The starting design is a 72-residue, three-helix minibinder that lays its second and third helices against a DUF2511 domain-containing protein from Streptomyces.

Target sequence: MRTTTPGAAVAAALLLALTTTACTEEEPENEPLPVSSRDFPDGQWPFTVDAGNLTCEEVSVGTALLLEVGGTTYVLNGPATILAEEMGWERMHLIWADDPADSRNKIPTTAVENYAKEHC

Starting design: MSEKYEKAIKKLFDFVEELIEEEGDDDEQAIQYLKNLARSFVSDAGDNLPSPEYLKLIMKALKEDYKAFLEN

Here is the predicted structure of the unmutated complex.
């Protein structure tokens, strides 16, 4: 004799609704390059901040290098400074670290500039 | 090597020293800041060596950044 459906796994309430997970994350507006003091040899990170997002922008006078820290954008080189007032960017000297070996000097920015040239 | 770049850098460094001397100032950190900016302009010029017009634009930018430096 047949068994009537213990396989009434007809517990037919199994509606598998396709739930599309809506992408709730914001689209990136730019392509920042995360950088930190750890990306540089000891003593070659020239800023008083630990980390930021490095961006490069072509401008009429060259490549502007910018570091975003929180909601503030700092200009890192000469080409960027030309646009700082128009764009509302801050000047690098506000975050430029003294050389711990000689406080009369600042840590050179050349390592960051070279890093940017390789990644921009 | 880049004799043209060295000459452009020296011209801008002389301008920086003249600018700071005009203010009656001797701030070594201001000199280093402005010279660092000048160097980055010239090194970023690539194969287009600084023209007289470009050098004037750099000198204007250096003067403006010196004023911002002083406001600290």
């Amino acid at each position: 004799m047949r068994t009537t459906t213990p396989g009434a796994a007809v517990a037919a309430a199994l509606l598998l609704a396709l739930t599309t997970t809506a992408c709730t994350e914001e689209e990136p507006e730019n392509e920042p390059l995360p950088v930190s003091s750890r990306d540089f040899p000891d003593g070659q990170w020239p800023f008083t901040v630990d980390a930021g997002n490095l961006t490069c922008e072509e401008v009429s006078v060259g490549t502007a290098l910018l570091l975003e820290v929180g909601g503030t954008t700092y200009v890192l080189n000469g080409p960027a400074t030309i646009l700082a007032e128009e764009m509302g960017w801050e000047r690098m000297h506000l975050i430029w670290a003294d050389d711990p070996a000689d406080s009369r000097n600042k840590i050179p920015t050349t390592a960051v500039e070279n890093y940017a040239k390789e990644h921009c | 090597m880049s004799e043209k770049y060295e000459k452009a850098i020296k011209k801008l460094f002389d301008f920086v020293e003249e600018l700071i001397e005009e203010e009656g100032d001797d701030d070594e950190q201001a000199i280093q800041y402005l010279k660092n900016l000048a160097r980055s302009f010239v090194s970023d010029a690539g194969d287009n060596l600084p023209s007289p017009e470009y050098l004037k634009l750099i000198m204007k930018a250096l003067k403006e950044d010196y004023k911002a430096f002083l406001e600290n």

All structures and binding effects described here are computed, and none is an experimental finding. Residues belong to the binder unless marked as the target's.

Along helix 2, Q29 and Q32 hydrogen-bond to the target's S103–K106 loop, Y33 and N36 lie against target W96, and L37, S40, F41 and D44 cover the target's N77–I82 stretch. On helix 3, Y54 and L57 touch target V61, D65 forms a salt bridge with target R91, and F69 rests on target H93. Each mutant is built on and compared with the template, the best design so far.

Y33Q+F69I weakens predicted binding. In the template, Y33 lies against target M92, H93 and W96, with F69 also meeting target H93. The mutant cannot be placed reliably, but losing both rings plausibly leaves this largely aromatic patch poorly covered.

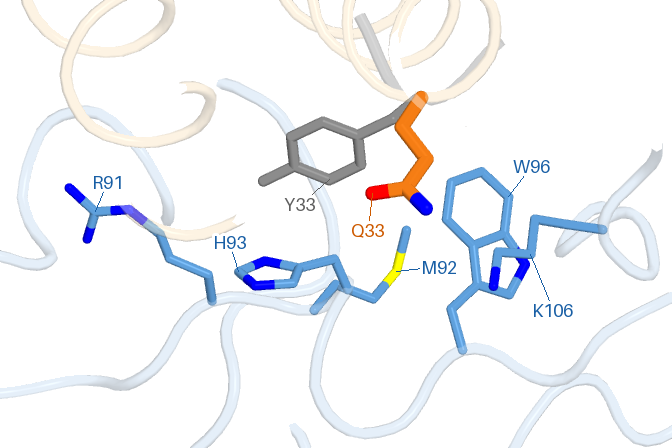
Y33Q beside target M92, H93 and W96, with the old side chain gray, the new one orange and target residues blue. These views use one predicted model apiece and draw its polar contacts as dashes; the text counts only contacts that most of the models share.

With Q29Y+N72A, computed binding goes down. Q29 hydrogen-bonds to the backbone of target S103, whereas the terminal N72 only grazes the target. Losing the glutamine is thus the likelier cause, although the mutant's position is uncertain.

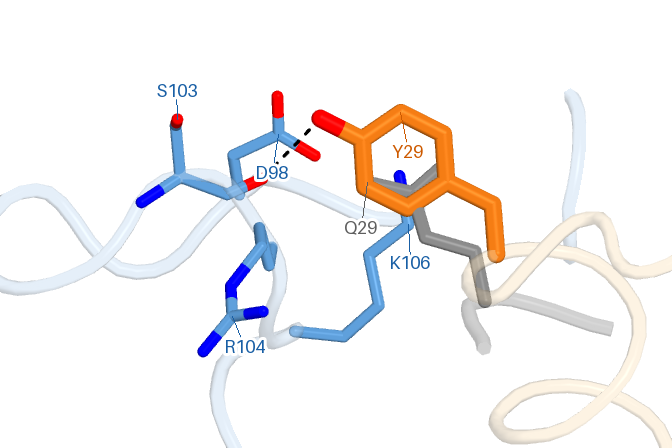
Q29Y beside target D98, S103, R104 and K106.

L37A+D44E+D65K makes predicted binding far weaker, and no reliable binding geometry emerges. The edits shorten the leucine covering target N77 and T81, lengthen the acid on target P79, and put a positive charge opposite target R91. Any of them could contribute.

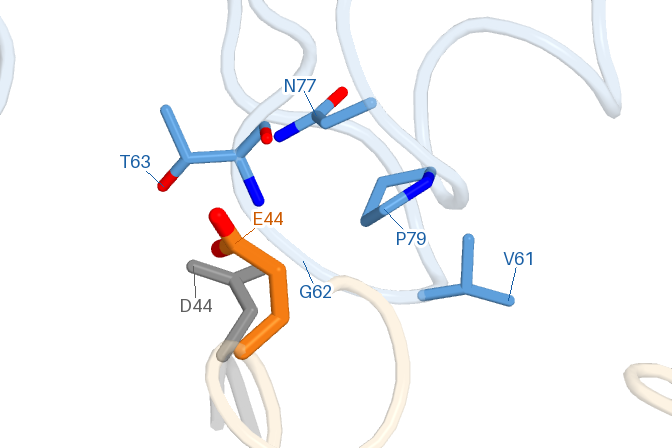
D44E, overlaid on the template's pose, near target T63, N77 and P79.

Computed binding also drops sharply for E28D+S40N+L57F, whose contacts cannot be assigned. E28 only skims target R104, and L57 lies on target V61 and I82. S40 sits against target N77 and hydrogen-bonds to the backbone of target G78, a close approach that may leave no room for asparagine.

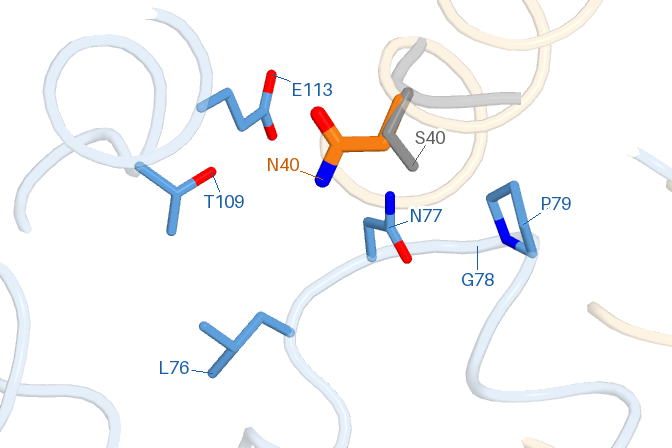
S40N, overlaid on the template's pose, near target N77, G78 and P79.

N36T+S43E, both on helix 2, gives stronger predicted binding and becomes the template. T36 stays on target W96 but lacks asparagine's hydrogen bond to target T109. E43 brings a like charge near target E113, where serine made no lasting contact. Neither looks favorable in itself, so the gain may come from Q32, which now settles against target W96 and K106.

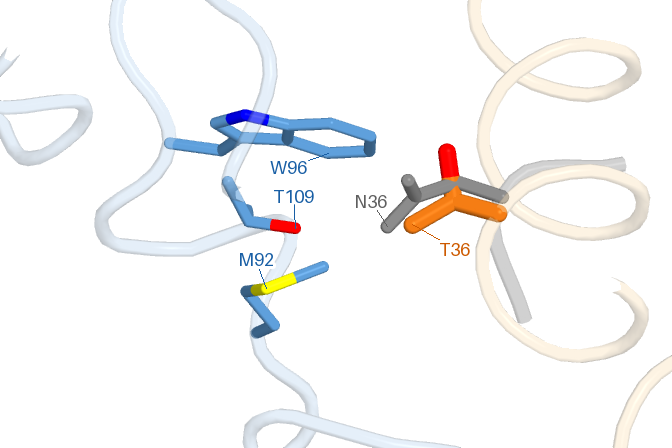
N36T beside target M92, W96 and T109.

For T36L+L37Q+D65T, predicted binding is much weaker. L36 still meets target W96, and Q37 adds hydrogen bonds to target G78 and T81, but T65 loses the salt bridge to target R91. The new bonds may not repay that loss together with the cost of burying a polar amide in place of leucine.

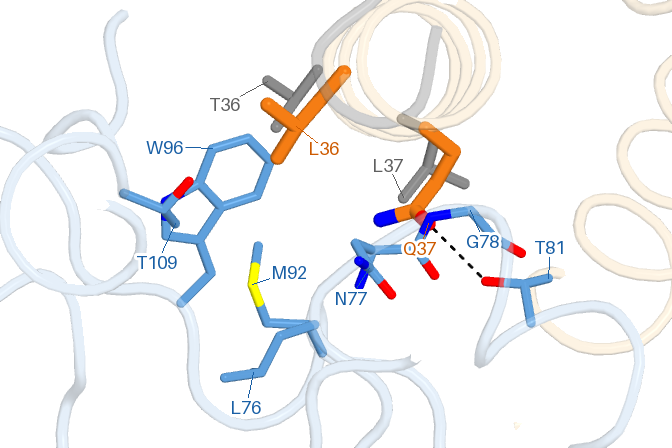
L37Q and T36L among target N77, G78, T81 and W96.

Q32W+F41H+Y54I sends computed binding far down and leaves the complex poorly defined. Tryptophan probably cannot reproduce the hydrogen bond from Q32 to the backbone of target K106. The other edits replace two rings that flank target V61, and the effects cannot be separated.

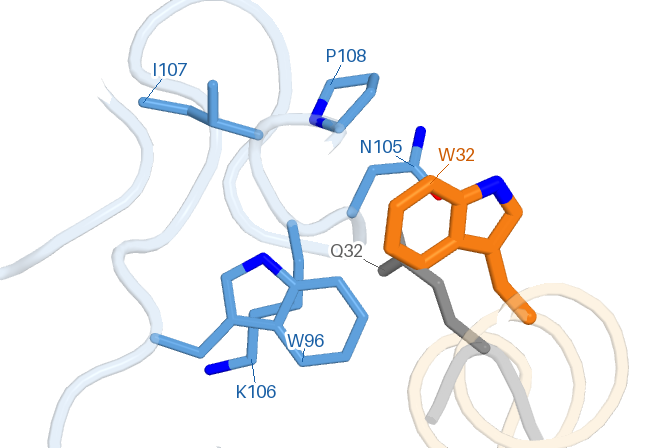
Q32W beside target W96, N105 and K106.

With Q32T+S40R+D65N, predicted binding is again much weaker, with no dependable arrangement to inspect. Threonine may be too short to reach target K106, arginine too bulky for the serine's place at target G78, and asparagine lacks the charge to pair with target R91.

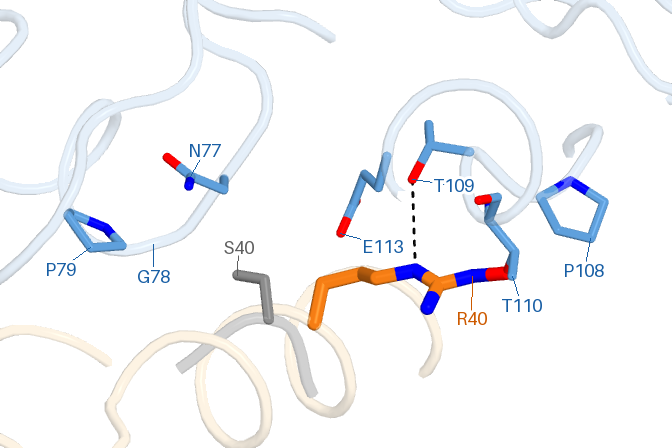
S40R near target N77, G78, T109 and E113.

F41A+E43L+L57F leaves computed binding about level, and the template stays. A41 keeps target G78 but gives up target V61 and P79, while F57 leaves target V61 and only brushes target I82. In possible compensation, L43 removes the like charge near target E113, and D44 and N48 gain hydrogen bonds to the backbone of target T63 and S60, respectively.

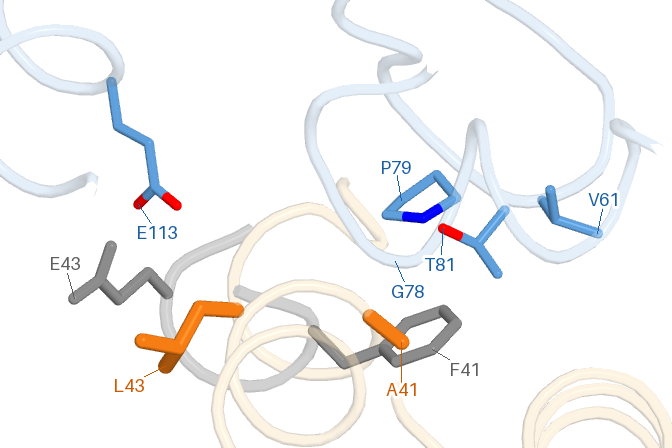
F41A and E43L near target V61, G78, P79 and E113.

K4E+Y5Q+E6R makes predicted binding far stronger, and all three edits are carried forward. These helix 1 positions make no lasting contact with the target before or after, so contacts do not explain the gain. An effect on the binder's own fold or charge distribution is possible.

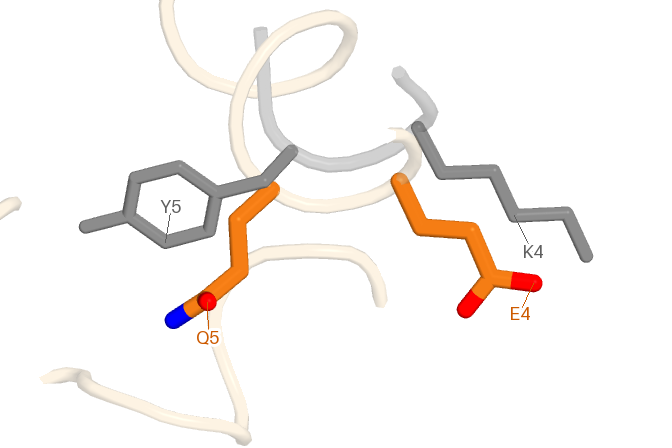
K4E and Y5Q, with no target residue near enough to draw.

Computed binding goes up with Y33F+I58A, the next template. F33 stays on target W96 without the hydroxyl, while A58 on helix 3 gives up isoleucine's contact with target V61. D44 gains a backbone hydrogen bond with target T63, a hydrogen bond to target N77 and a salt bridge to target K117, as L37 and F41 lose some packing. The smaller side chains may let the binder shift toward these polar partners.

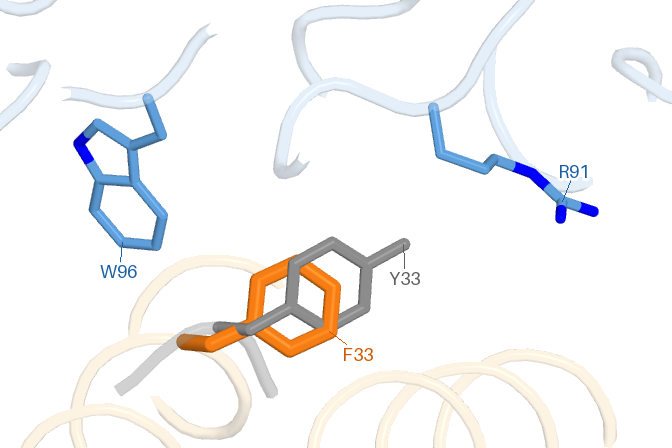
Y33F beside target R91 and W96.

E28D+N48F+A61N lowers computed binding. D28 keeps the salt bridge to target R104. In the loop after helix 2, F48 spreads over target S60–G62 but forfeits asparagine's hydrogen bond to the backbone of target S60. N61 presses a polar amide onto target T81 and I82, which alanine hardly reached. The added contact appears to be of the less suitable chemistry at both sites.

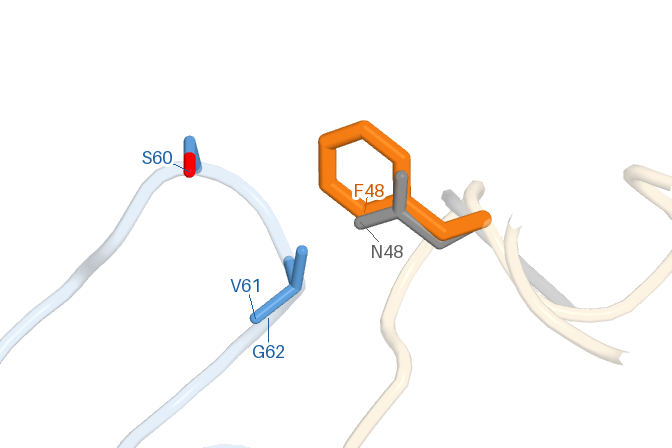
N48F beside target S60, V61 and G62.

For F33Y+T36Q+D44N, predicted binding is weaker. Y33 adds contact with target M92 and Q36 hydrogen-bonds to target T109, yet N44 loses both the salt bridge to target K117 and the hydrogen bond to target N77. The carboxylate at 44 seems worth more than those additions.

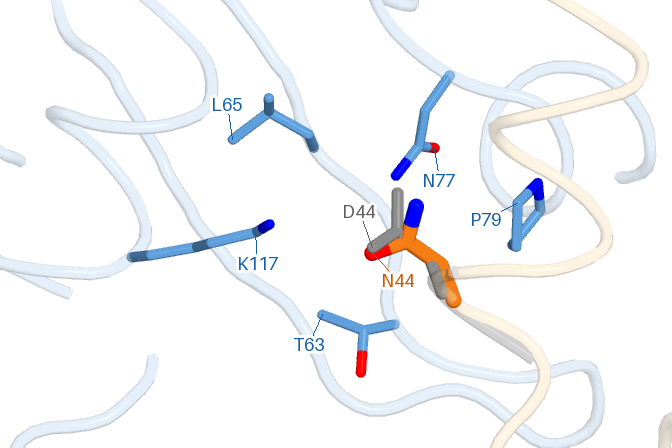
D44N among target T63, N77, P79 and K117.

Q32T+R39K+F41M brings computed binding down steeply. T32 loses glutamine's hold on target K106 and scarcely reaches target W96. K39, though still positive, fails to keep arginine's salt bridge with target E113, and M41 lacks the ring's contact with target P79. Since position 41 accepted alanine in an earlier mutant, the first two edits are the likelier causes.

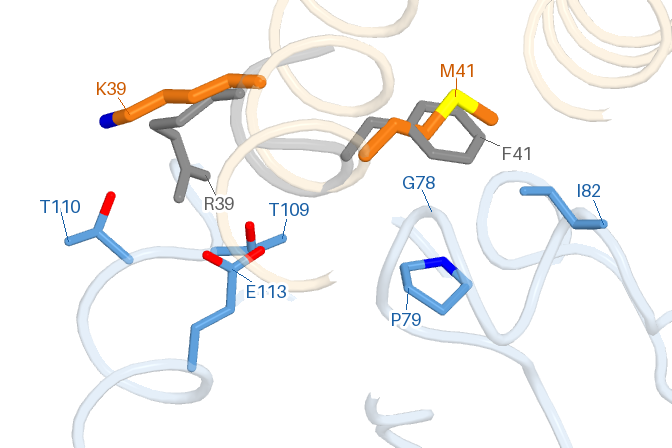
F41M and R39K near target G78, P79, I82 and E113.

With Q29E+A45Q+N48Q, predicted binding is far weaker. E29 gains a salt bridge to target K106 but replaces a hydrogen bond to target D98 with a probably repulsive pairing of acids. In the binder's loop, neither glutamine engages the target, so the light touch of A45 and the bond from N48 to target S60 disappear. D44 also loses its bond to target N77.

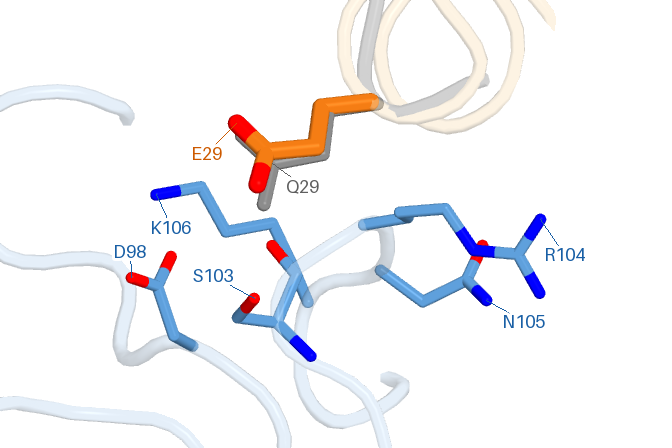
Q29E among target D98, R104, N105 and K106.

F33Y+F41V+D65L leaves predicted binding essentially unchanged and is not kept. V41 loses target P79 and I82, and L65 loses the salt bridge to target R91. Y33 gains hydrogen bonds to target H93, which may offset these losses. The salt bridge therefore looks dispensable in this setting, a reason not to blame earlier drops on position 65 alone.

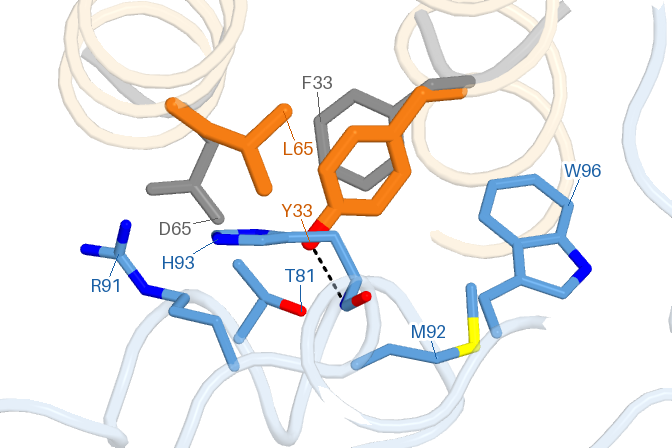
F33Y and D65L near target T81, R91, H93 and W96.

I9V+K35Y+A61V raises computed binding, and the edits are kept. Positions 9 and 35 have no steady target partner in either form. On helix 3, the binder's new V61 rests against target T81 and I82, which alanine only grazed. A small nonpolar branch plausibly suits this surface better than the asparagine tried earlier, though no mutant isolates it.

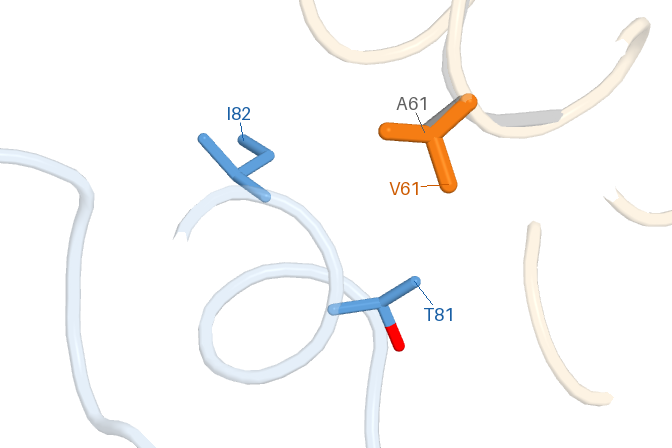
A61V beside target T81 and I82.

This last mutant is the best design overall, with a confidently modelled interface and far stronger predicted binding than the start. It carries K4E+Y5Q+E6R+I9V+Y33F+K35Y+N36T+S43E+I58A+A61V.

Final design: MSEEQRKAVKKLFDFVEELIEEEGDDDEQAIQFLYTLARSFVEDAGDNLPSPEYLKLAMKVLKEDYKAFLEN

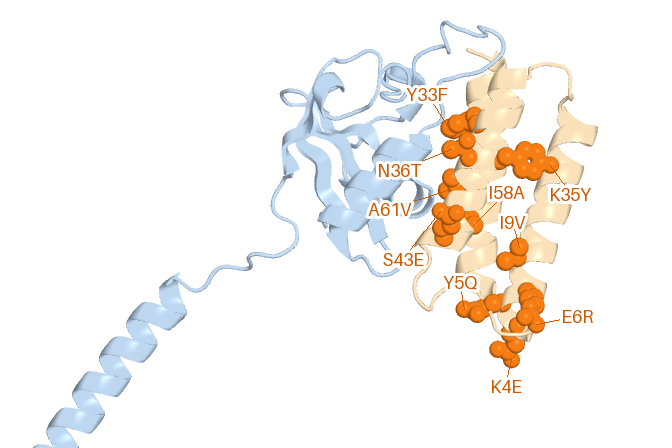
The final complex, with the target pale blue, the binder pale orange and side chains that differ from the start as orange spheres.

The predictions favor a binder whose second helix offers polar groups of closely matched length and charge, although every preference is inferred from combined edits. They favor glutamines at 29 and 32 for the target's D98–K106 loop, arginine at 39 for target E113, a small serine at 40 against target G78, and aspartate at 44 for target N77 and K117. At either end, an acid at 28 pairs with target R104 and asparagine at 48 bonds to the backbone of target S60.

For packing, they favor aromatic rings at 33 and 69 around target W96 and H93, compact threonine at 36, leucine at 37, and alanine at 58 with valine at 61 near target I82. Phenylalanine at 41 and aspartate at 65 suit target P79 and R91, but each can be replaced without a predicted cost when other contacts are gained. The helix 1 edits at 4 to 6 are favored as a group despite lying outside the interface. The changes to avoid are those that accompany weaker predicted binding: an acid at 29, a shorter or bulkier residue at 32, a larger one at 40, an amide at 44 or 61, replacing N48, and removing the rings at 33 and 69 together.